# Designing a minibinder against a CopG family ribbon-helix-helix protein

The target was a ribbon-helix-helix protein of the CopG family from Rubrivivax sp., possibly just one domain of it.

Target sequence: MSTTTVRLPEDLKLRLDKLAATDGKSTHAFMVEALADTADRIERQQAFEAEVKRRWQRFQRSGEYHTTDDLRAYAMALARGEEIDPPKPRKMIVPAHLKGPSRP

Starting binder sequence: MKKEEFLLNPDKAFDKIIKEIKDKDLKKKVKEAQKEVREQFKKDVVDLDFVLSALDFAYQALEEQ

Folding the sequences together gives this model.
Amino acid sequence: MSTTTVRLPEDLKLRLDKLAATDGKSTHAFMVEALADTADRIERQQAFEAEVKRRWQRFQRSGEYHTTDDLRAYAMALARGEEIDPPKPRKMIVPAHLKGPSRP
Amino acid sequence: MKKEEFLLNPDKAFDKIIKEIKDKDLKKKVKEAQKEVREQFKKDVVDLDFVLSALDFAYQALEEQ
Repeated sequence: MSTTTVRLPEDLKLRLDKLAATDGKSTHAFMVEALADTADRIERQQAFEAEVKRRWQRFQRSGEYHTTDDLRAYAMALARGEEIDPPKPRKMIVPAHLKGPSRP
Repeated sequence: MKKEEFLLNPDKAFDKIIKEIKDKDLKKKVKEAQKEVREQFKKDVVDLDFVLSALDFAYQALEEQ
């Protein structure tokens, strides 16, 4: 556990005191939870953005994909109550202009 | 919603979730995910793992508000 001192505008401090009291918490506990919730939300958003980049990089290496028809057939099998694995991906030869960290 | 419902009409599925999101910043992020999924289906080159992860992200955004 580490401590950081933060100077708050008086009106914000009073608002936090009231909100914390309404929630049955100390102002400290209320603030710690709010900051943790905000950090968690931001981290999930950043993780999603990183996932997009990682998937693009994986595609650039492998060329693996599914067509919409493949996924429609899979979805219809699931709707019928079948327990099936996702379809095997198709593979394309990745053109040279699609290889790299950025695209035109 | 069920995976099969999502995969049959991903854009509509995202619309249902987005309608219930109140936070403007989260709504914008989920719309960006929707746009990426829409482009993949339009191009007929779909990364299934990404698309399912995008759905999970949309539900997480809805659950947190």

Every structure and binding outcome described here was computed, not measured.

## The binder's helical contacts

The paired swaps Leu8Tyr and Asp47Tyr were predicted to weaken affinity greatly. In the starting design, the binder's Leu8 lay against target Arg72 and Ala75, while its loop residue Asp47 only grazed target Arg55. The variant had no reliable docking position. A tyrosine ring may have been too bulky at either site, but the two effects could not be separated.

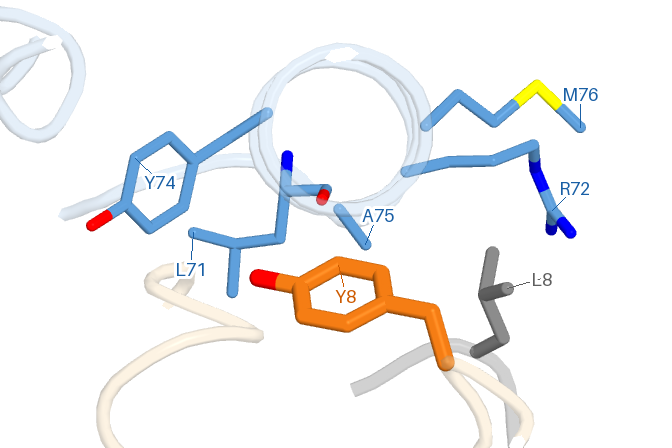
Leu8Tyr is overlaid on the earlier pose beside target Arg72 and Ala75, with the old side chain gray, the new one orange and target residues blue. These views use one predicted model apiece and draw its polar contacts as dashes; the text follows the consensus of the predictions, so the two can differ.

The variant with Leu26Phe and Ser53Asp probably bound far worse, going by the model. The binder's Leu26 had rested on target Arg41, and its Ser53 had brushed target Glu51 and Arg55. No dependable complex emerged. Aspartate might have been repelled by the target's glutamate, though the larger ring at position 26 could also have been responsible.

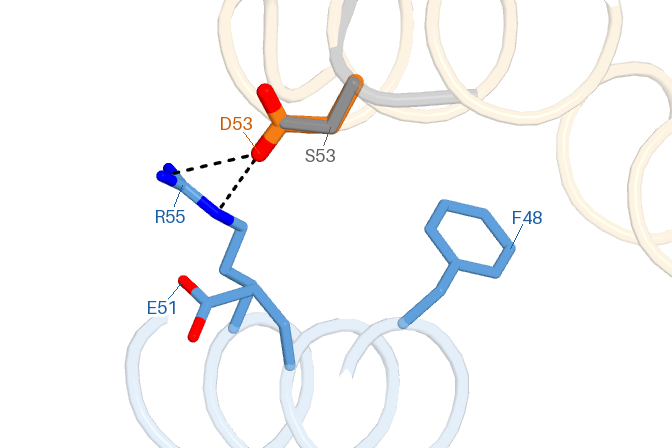
Ser53Asp is shown with target Phe48, Glu51 and Arg55.

Bearing Leu7Glu, Leu8Asp, Lys29Leu and Phe50Lys, the binder was expected to bind much less strongly, and its placement became uncertain. Its two leucines had covered target Tyr74, Ala75 and Arg72, and its Phe50 had met target Val52. Putting charges at these three largely nonpolar contacts was plausibly costly, since charged groups resist losing their surrounding water. The swap at binder Lys29 also removed the charge that had paired with target Glu49.

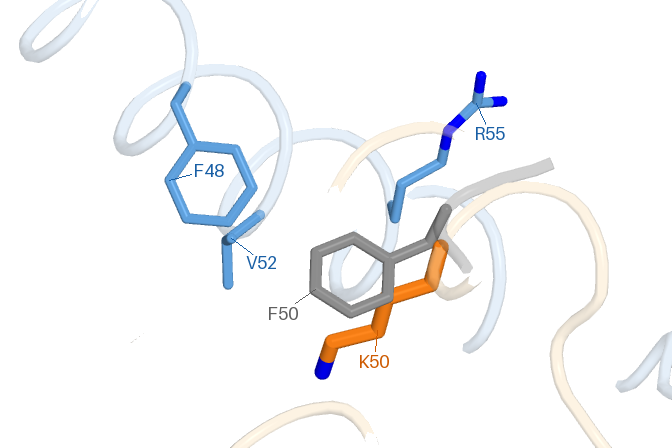
Phe50Lys is overlaid on the earlier pose near target Phe48, Val52 and Arg55.

It seemed that Glu4Trp left predicted affinity about where it was. Tryptophan on the binder's first helix touched the same target residues as glutamate had: Ala75, Leu78 and Ala79. Elsewhere, binder Leu26 picked up target Gln45. A larger hydrophobic surface apparently offered little at this site, and the swap was not kept.

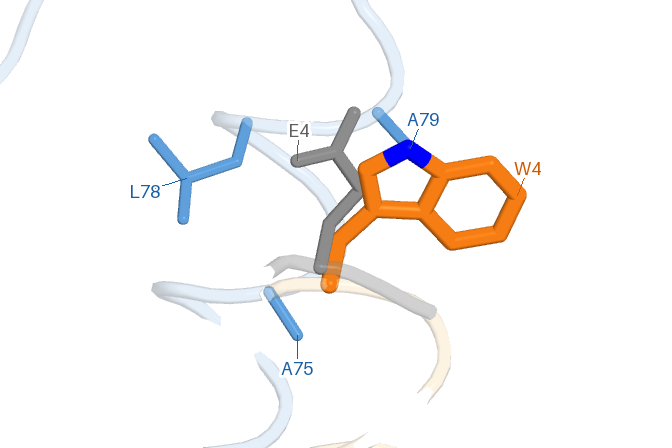
Glu4Trp is shown against target Ala75, Leu78 and Ala79.

## The loop and its flanking helices

The modelled grip of the Asp47Asn variant neither tightened nor loosened appreciably. Where aspartate had scarcely reached target Arg55, the neutral asparagine lay against target Phe59 and hydrogen-bonded to the backbone of target Glu64. Binder Gln60 gained contact with target Phe48, while the binder's own Glu64 stopped packing against target Arg44. These changes may have offset one another, and the starting design remained the running best.

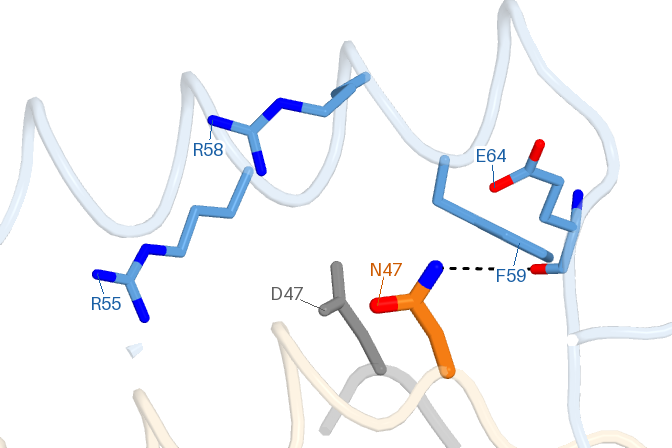
Asp47Asn is shown among target Arg55, Arg58, Phe59 and Glu64.

With Asn9Ala, Leu26Glu, Ala33Phe and Ser53Phe in place, the binder fell far short of the running best in predicted binding. Of the original residues, Leu26 had leaned on target Arg41, Ala33 and Ser53 had only skimmed the target, and Asn9 had made no lasting contact. The variant could not be placed with confidence, so its contacts offered no way to single out a swap.

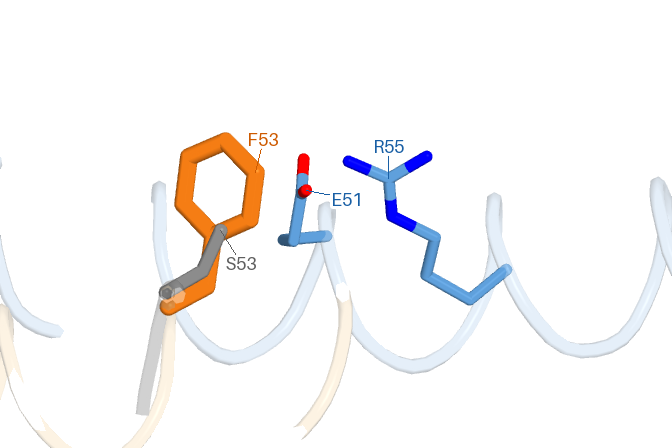
Ser53Phe is overlaid on the earlier pose beside target Glu51 and Arg55.

The single swap Val45Ile was predicted to improve affinity greatly. Both side chains, projecting from the binder's loop, nestled against target Phe59, Tyr65 and Met92. Isoleucine keeps valine's branched shape and adds one carbon, so it probably filled this hydrophobic pocket more completely. Nearby, binder Asp47 formed a salt bridge with target Arg55, although binder Glu64 lost its packing against target Arg44. This variant became the running best.

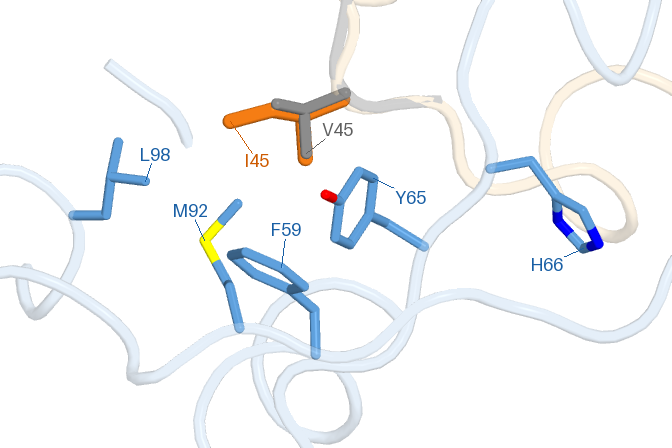
Val45Ile is shown among target Phe59, Tyr65, His66, Met92 and Leu98.

The variant combining Asp23Ser, Lys29Leu, Asp47Asn and Phe57Tyr probably bound worse, according to the prediction. Binder position 23 stayed clear of the target, and Leu29 added target Arg41 to the existing contact with Gln45. Binder Asn47 exchanged the salt bridge to target Arg55 for packing and a hydrogen bond to that residue's backbone. Binder Tyr57 kept target Phe48 but traded Gln45 for Arg44. Binder Gln40, Leu48 and Ala54 also lost contacts, with target Arg103, Pro86 and Phe48 respectively. The cost may have been spread across these changes, and none was kept.

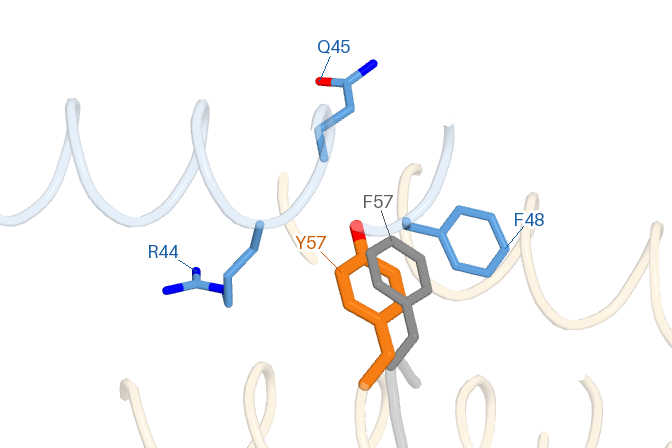
Phe57Tyr is shown with target Arg44, Gln45 and Phe48.

## The face of the binder's fourth helix

Bearing Ala54Arg alone, the binder was predicted to bind much less strongly. Its small alanine had sat against target Phe48, and with arginine there the model found no convincing arrangement. The long, charged side chain was perhaps hard to accommodate with the neighbouring residues as they then stood.

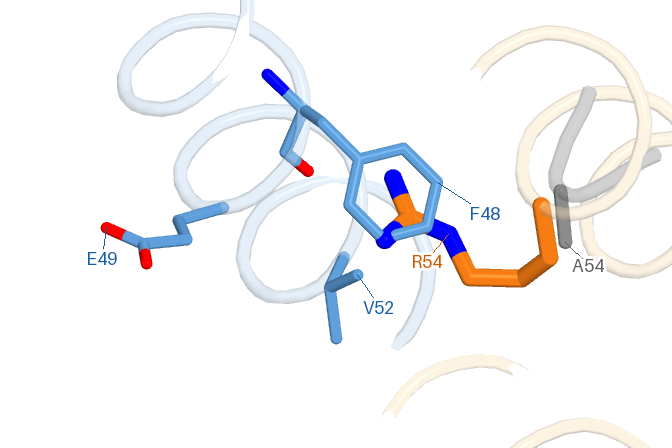
Ala54Arg is overlaid on the earlier pose near target Phe48, Glu49 and Val52.

It appeared that Glu32Asp, Ser53Phe, Ala54Arg and Gln60Tyr together left predicted affinity higher, and all four were carried forward. Binder position 32 made no lasting contact before or after. Where serine had hardly touched the target, binder Phe53 spread across target Phe48, Glu51, Val52 and Arg55. Where glutamine had just reached target Arg44, binder Tyr60 lay along Arg44, Gln45 and Phe48. Binder Arg54 met target Val52 instead of Phe48.

The surrounding contacts shifted too. Binder Asp47 reached target Phe59, binder Asp49 paired with target Arg58, and binder Phe50 met target Trp56, while binder Leu26, Lys29 and Ala33 lost packing contacts. The two new rings plausibly helped by covering a target phenylalanine and the nonpolar stems of its polar neighbours. Both Ser53Phe and Ala54Arg had appeared in variants that fared poorly, so their effects probably depended on the accompanying swaps.

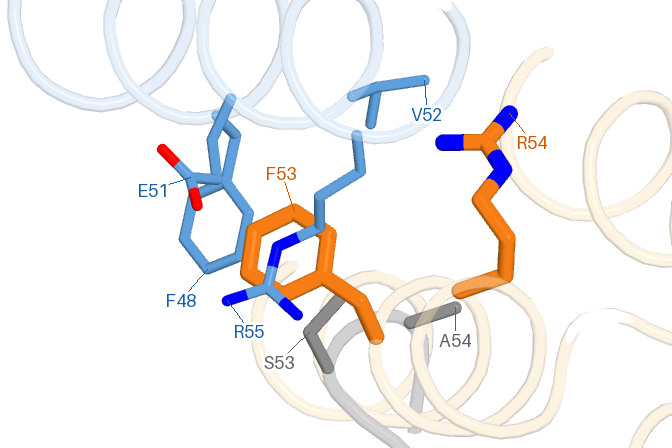
Ser53Phe and Ala54Arg are shown against target Phe48, Glu51, Val52 and Arg55.

## Backbone pairing, charges and aromatic contacts

The computed grip of the Val46Tyr variant loosened sharply. Valine in the binder's loop had made a backbone-to-backbone hydrogen bond with target His66 while its side chain touched target Leu71. With tyrosine, no trustworthy complex was found. Tyrosine has the same backbone groups, so the likelier problem was a ring too large to let the two chains approach closely.

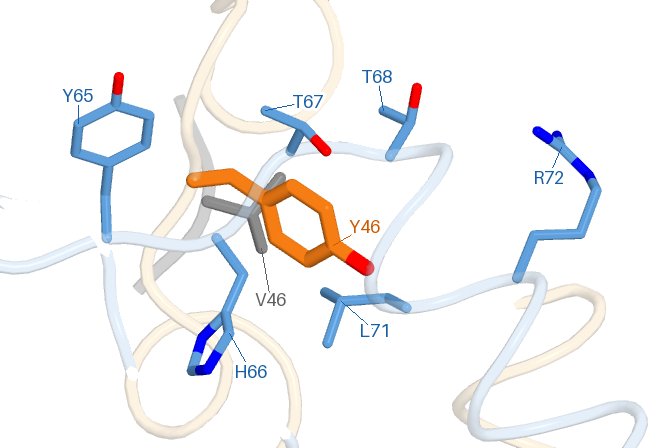
Val46Tyr is overlaid on the earlier pose beside target His66, Thr68 and Leu71.

With Glu4Tyr and Phe53Asn in place, the binder was predicted to underperform the running best by a wide margin, and its docking was unresolved. Binder Glu4 had touched target Ala75, Leu78 and Ala79, and binder Phe53 had spanned the surface from target Phe48 to Arg55. Since position 4 had earlier tolerated tryptophan, replacing the broad ring at 53 with a small polar amide was the likelier cause, though it was not tested alone.

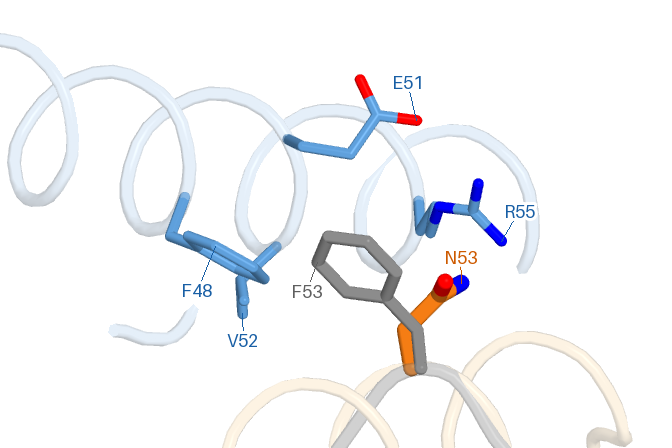
Phe53Asn is overlaid on the earlier pose near target Phe48, Glu51, Val52 and Arg55.

The combination of Leu7Asn, Lys29Asp, Glu36Asp and Phe57Tyr was predicted to weaken affinity severely, leaving no well-defined complex. Binder Leu7 had rested on target Tyr74 and Ala75, and binder Phe57 on target Phe48; both positions became more polar. Binder Lys29 and Glu36 had formed salt bridges with target Glu49 and Arg103 respectively. The first charge was reversed and the second put on a shorter side chain. Any of these changes could have contributed.

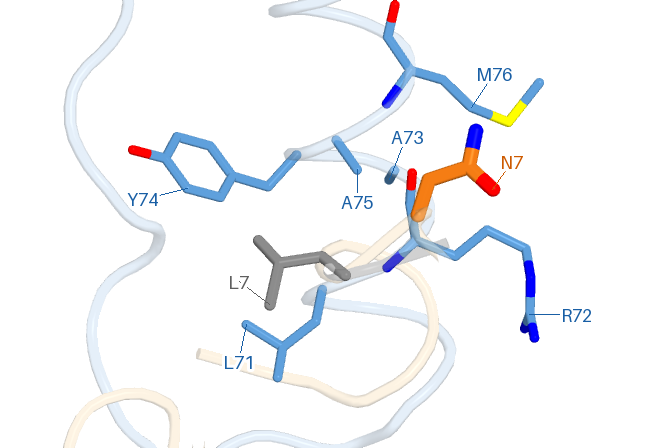
Leu7Asn is overlaid on the earlier pose near target Leu71, Tyr74 and Ala75.

The Asp49Tyr variant probably bound far worse, as modelled. Aspartate at the beginning of the binder's fourth helix had formed salt bridges with both target Arg55 and Arg58. The variant had no credible bound arrangement, which suggested that a bulky neutral ring could not replace a compact negative charge beside two arginines.

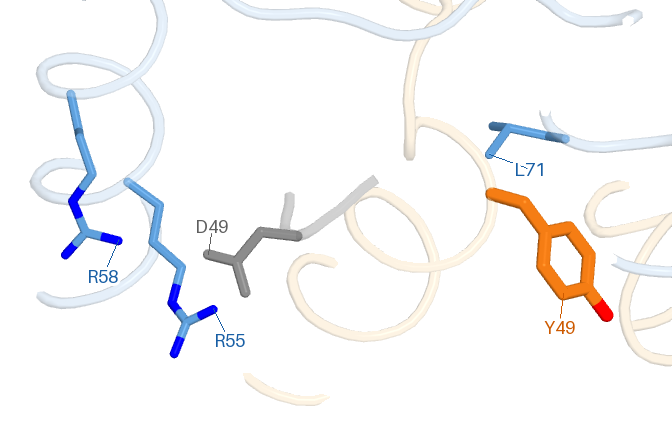
Asp49Tyr is overlaid on the earlier pose with target Arg55, Arg58 and Leu71.

Bearing Ile45Val and Tyr60Gln, two returns to starting residues, the binder was expected to bind far less strongly and could not be docked reliably. Its Ile45 had occupied the pocket of target Phe59, Tyr65 and Met92, and its Tyr60 had covered target Arg44, Gln45 and Phe48. Both swaps reduced nonpolar surface, but this variant could not apportion the loss.

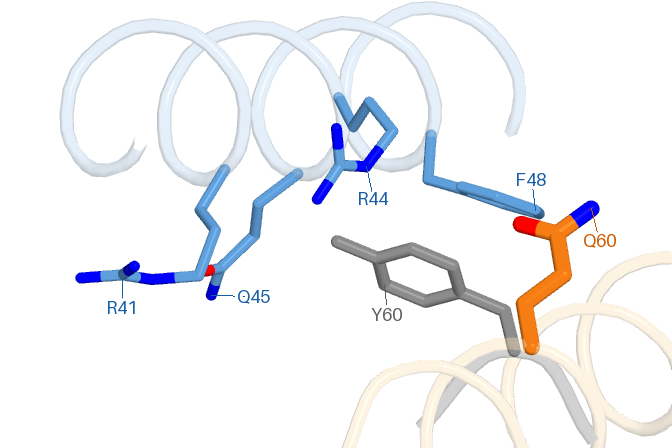
Tyr60Gln is overlaid on the earlier pose near target Arg44, Gln45 and Phe48.

It seemed that Tyr60Gln on its own also left predicted affinity much lower. The binder's glutamine only grazed target Arg44, giving up the tyrosine's contacts with target Gln45 and Phe48. This isolated Tyr60 as important to the running best, probably because its flat ring covered a surface that a narrow, flexible amide could not.

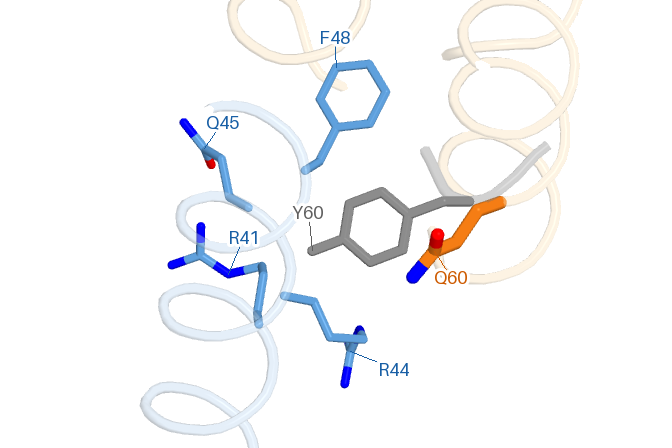
Tyr60Gln is shown with target Arg41, Arg44, Gln45 and Phe48.

The predicted grip of the variant with Asp44Gln and Asp47Asn tightened, and both loop swaps were kept. Binder Asp44 had touched target Thr67 and hydrogen-bonded to both the backbone and side chain of target Thr68. Glutamine retained the bond to the backbone and packed against Thr68 itself. Binder Asn47 stayed against target Phe59 and added a hydrogen bond to the backbone of target Glu64. Elsewhere, binder Phe41 gained a backbone hydrogen bond to target Thr68, binder Glu36 met target Pro101, and binder Asp49 packed against target Arg55, while binder Ile45 lost target Phe59.

Removing two negative charges may have eased the loop's approach to target Glu64 and Asp69. However, Asp47Asn alone had made little difference in the starting design and Asp44Gln was never tried alone, so neither could be credited separately.

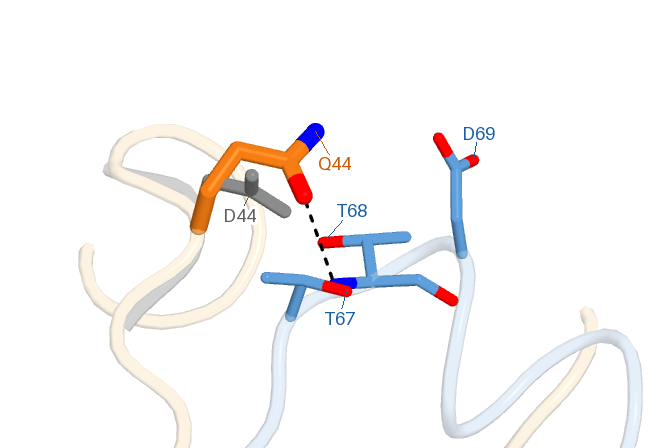
Asp44Gln is shown beside target Thr67, Thr68 and Asp69.

## The complete interface

That variant was the best overall, with a confidently modelled interface and far better predicted binding than the start. It carried Glu32Asp, Asp44Gln, Val45Ile, Asp47Asn, Ser53Phe, Ala54Arg and Gln60Tyr.

Final binder sequence: MKKEEFLLNPDKAFDKIIKEIKDKDLKKKVKDAQKEVREQFKKQIVNLDFVLFRLDFAYYALEEQ

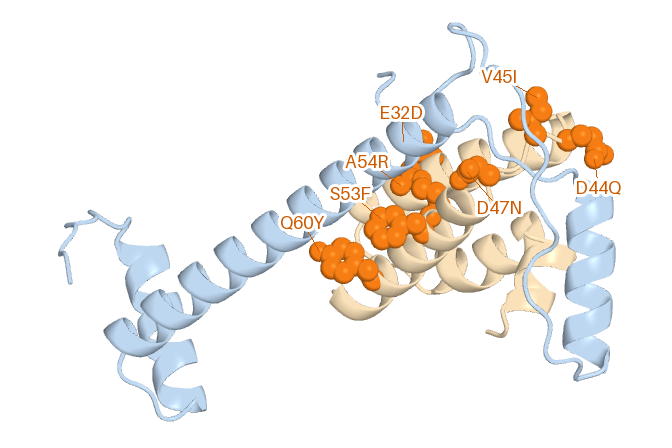
The whole final complex is shown with the target pale blue, the binder pale orange and the side chains that differ from the start as orange spheres.

The predictions favored a closely fitted binder loop, with isoleucine at 45 against target Tyr65 and Met92, and compact valine at 46 pairing with the backbone of target His66. Neutral amides at binder positions 44 and 47 were favored as a pair. On the fourth helix, the models preferred aspartate at 49 for target Arg55 and Arg58, and an aromatic face for the target helix around Phe48 and Val52. Binder Tyr60 had the clearest support on that face, alongside Phe50, Phe53 and Phe57. Leucines at binder positions 7 and 8 and lysine at 29 also appeared worth keeping, although they were changed only in combination.

The predictions argued against tyrosine at binder positions 46 or 49, glutamine at 60, arginine at 54 without its accompanying swaps and, less directly, polar or charged replacements at the hydrophobic contacts.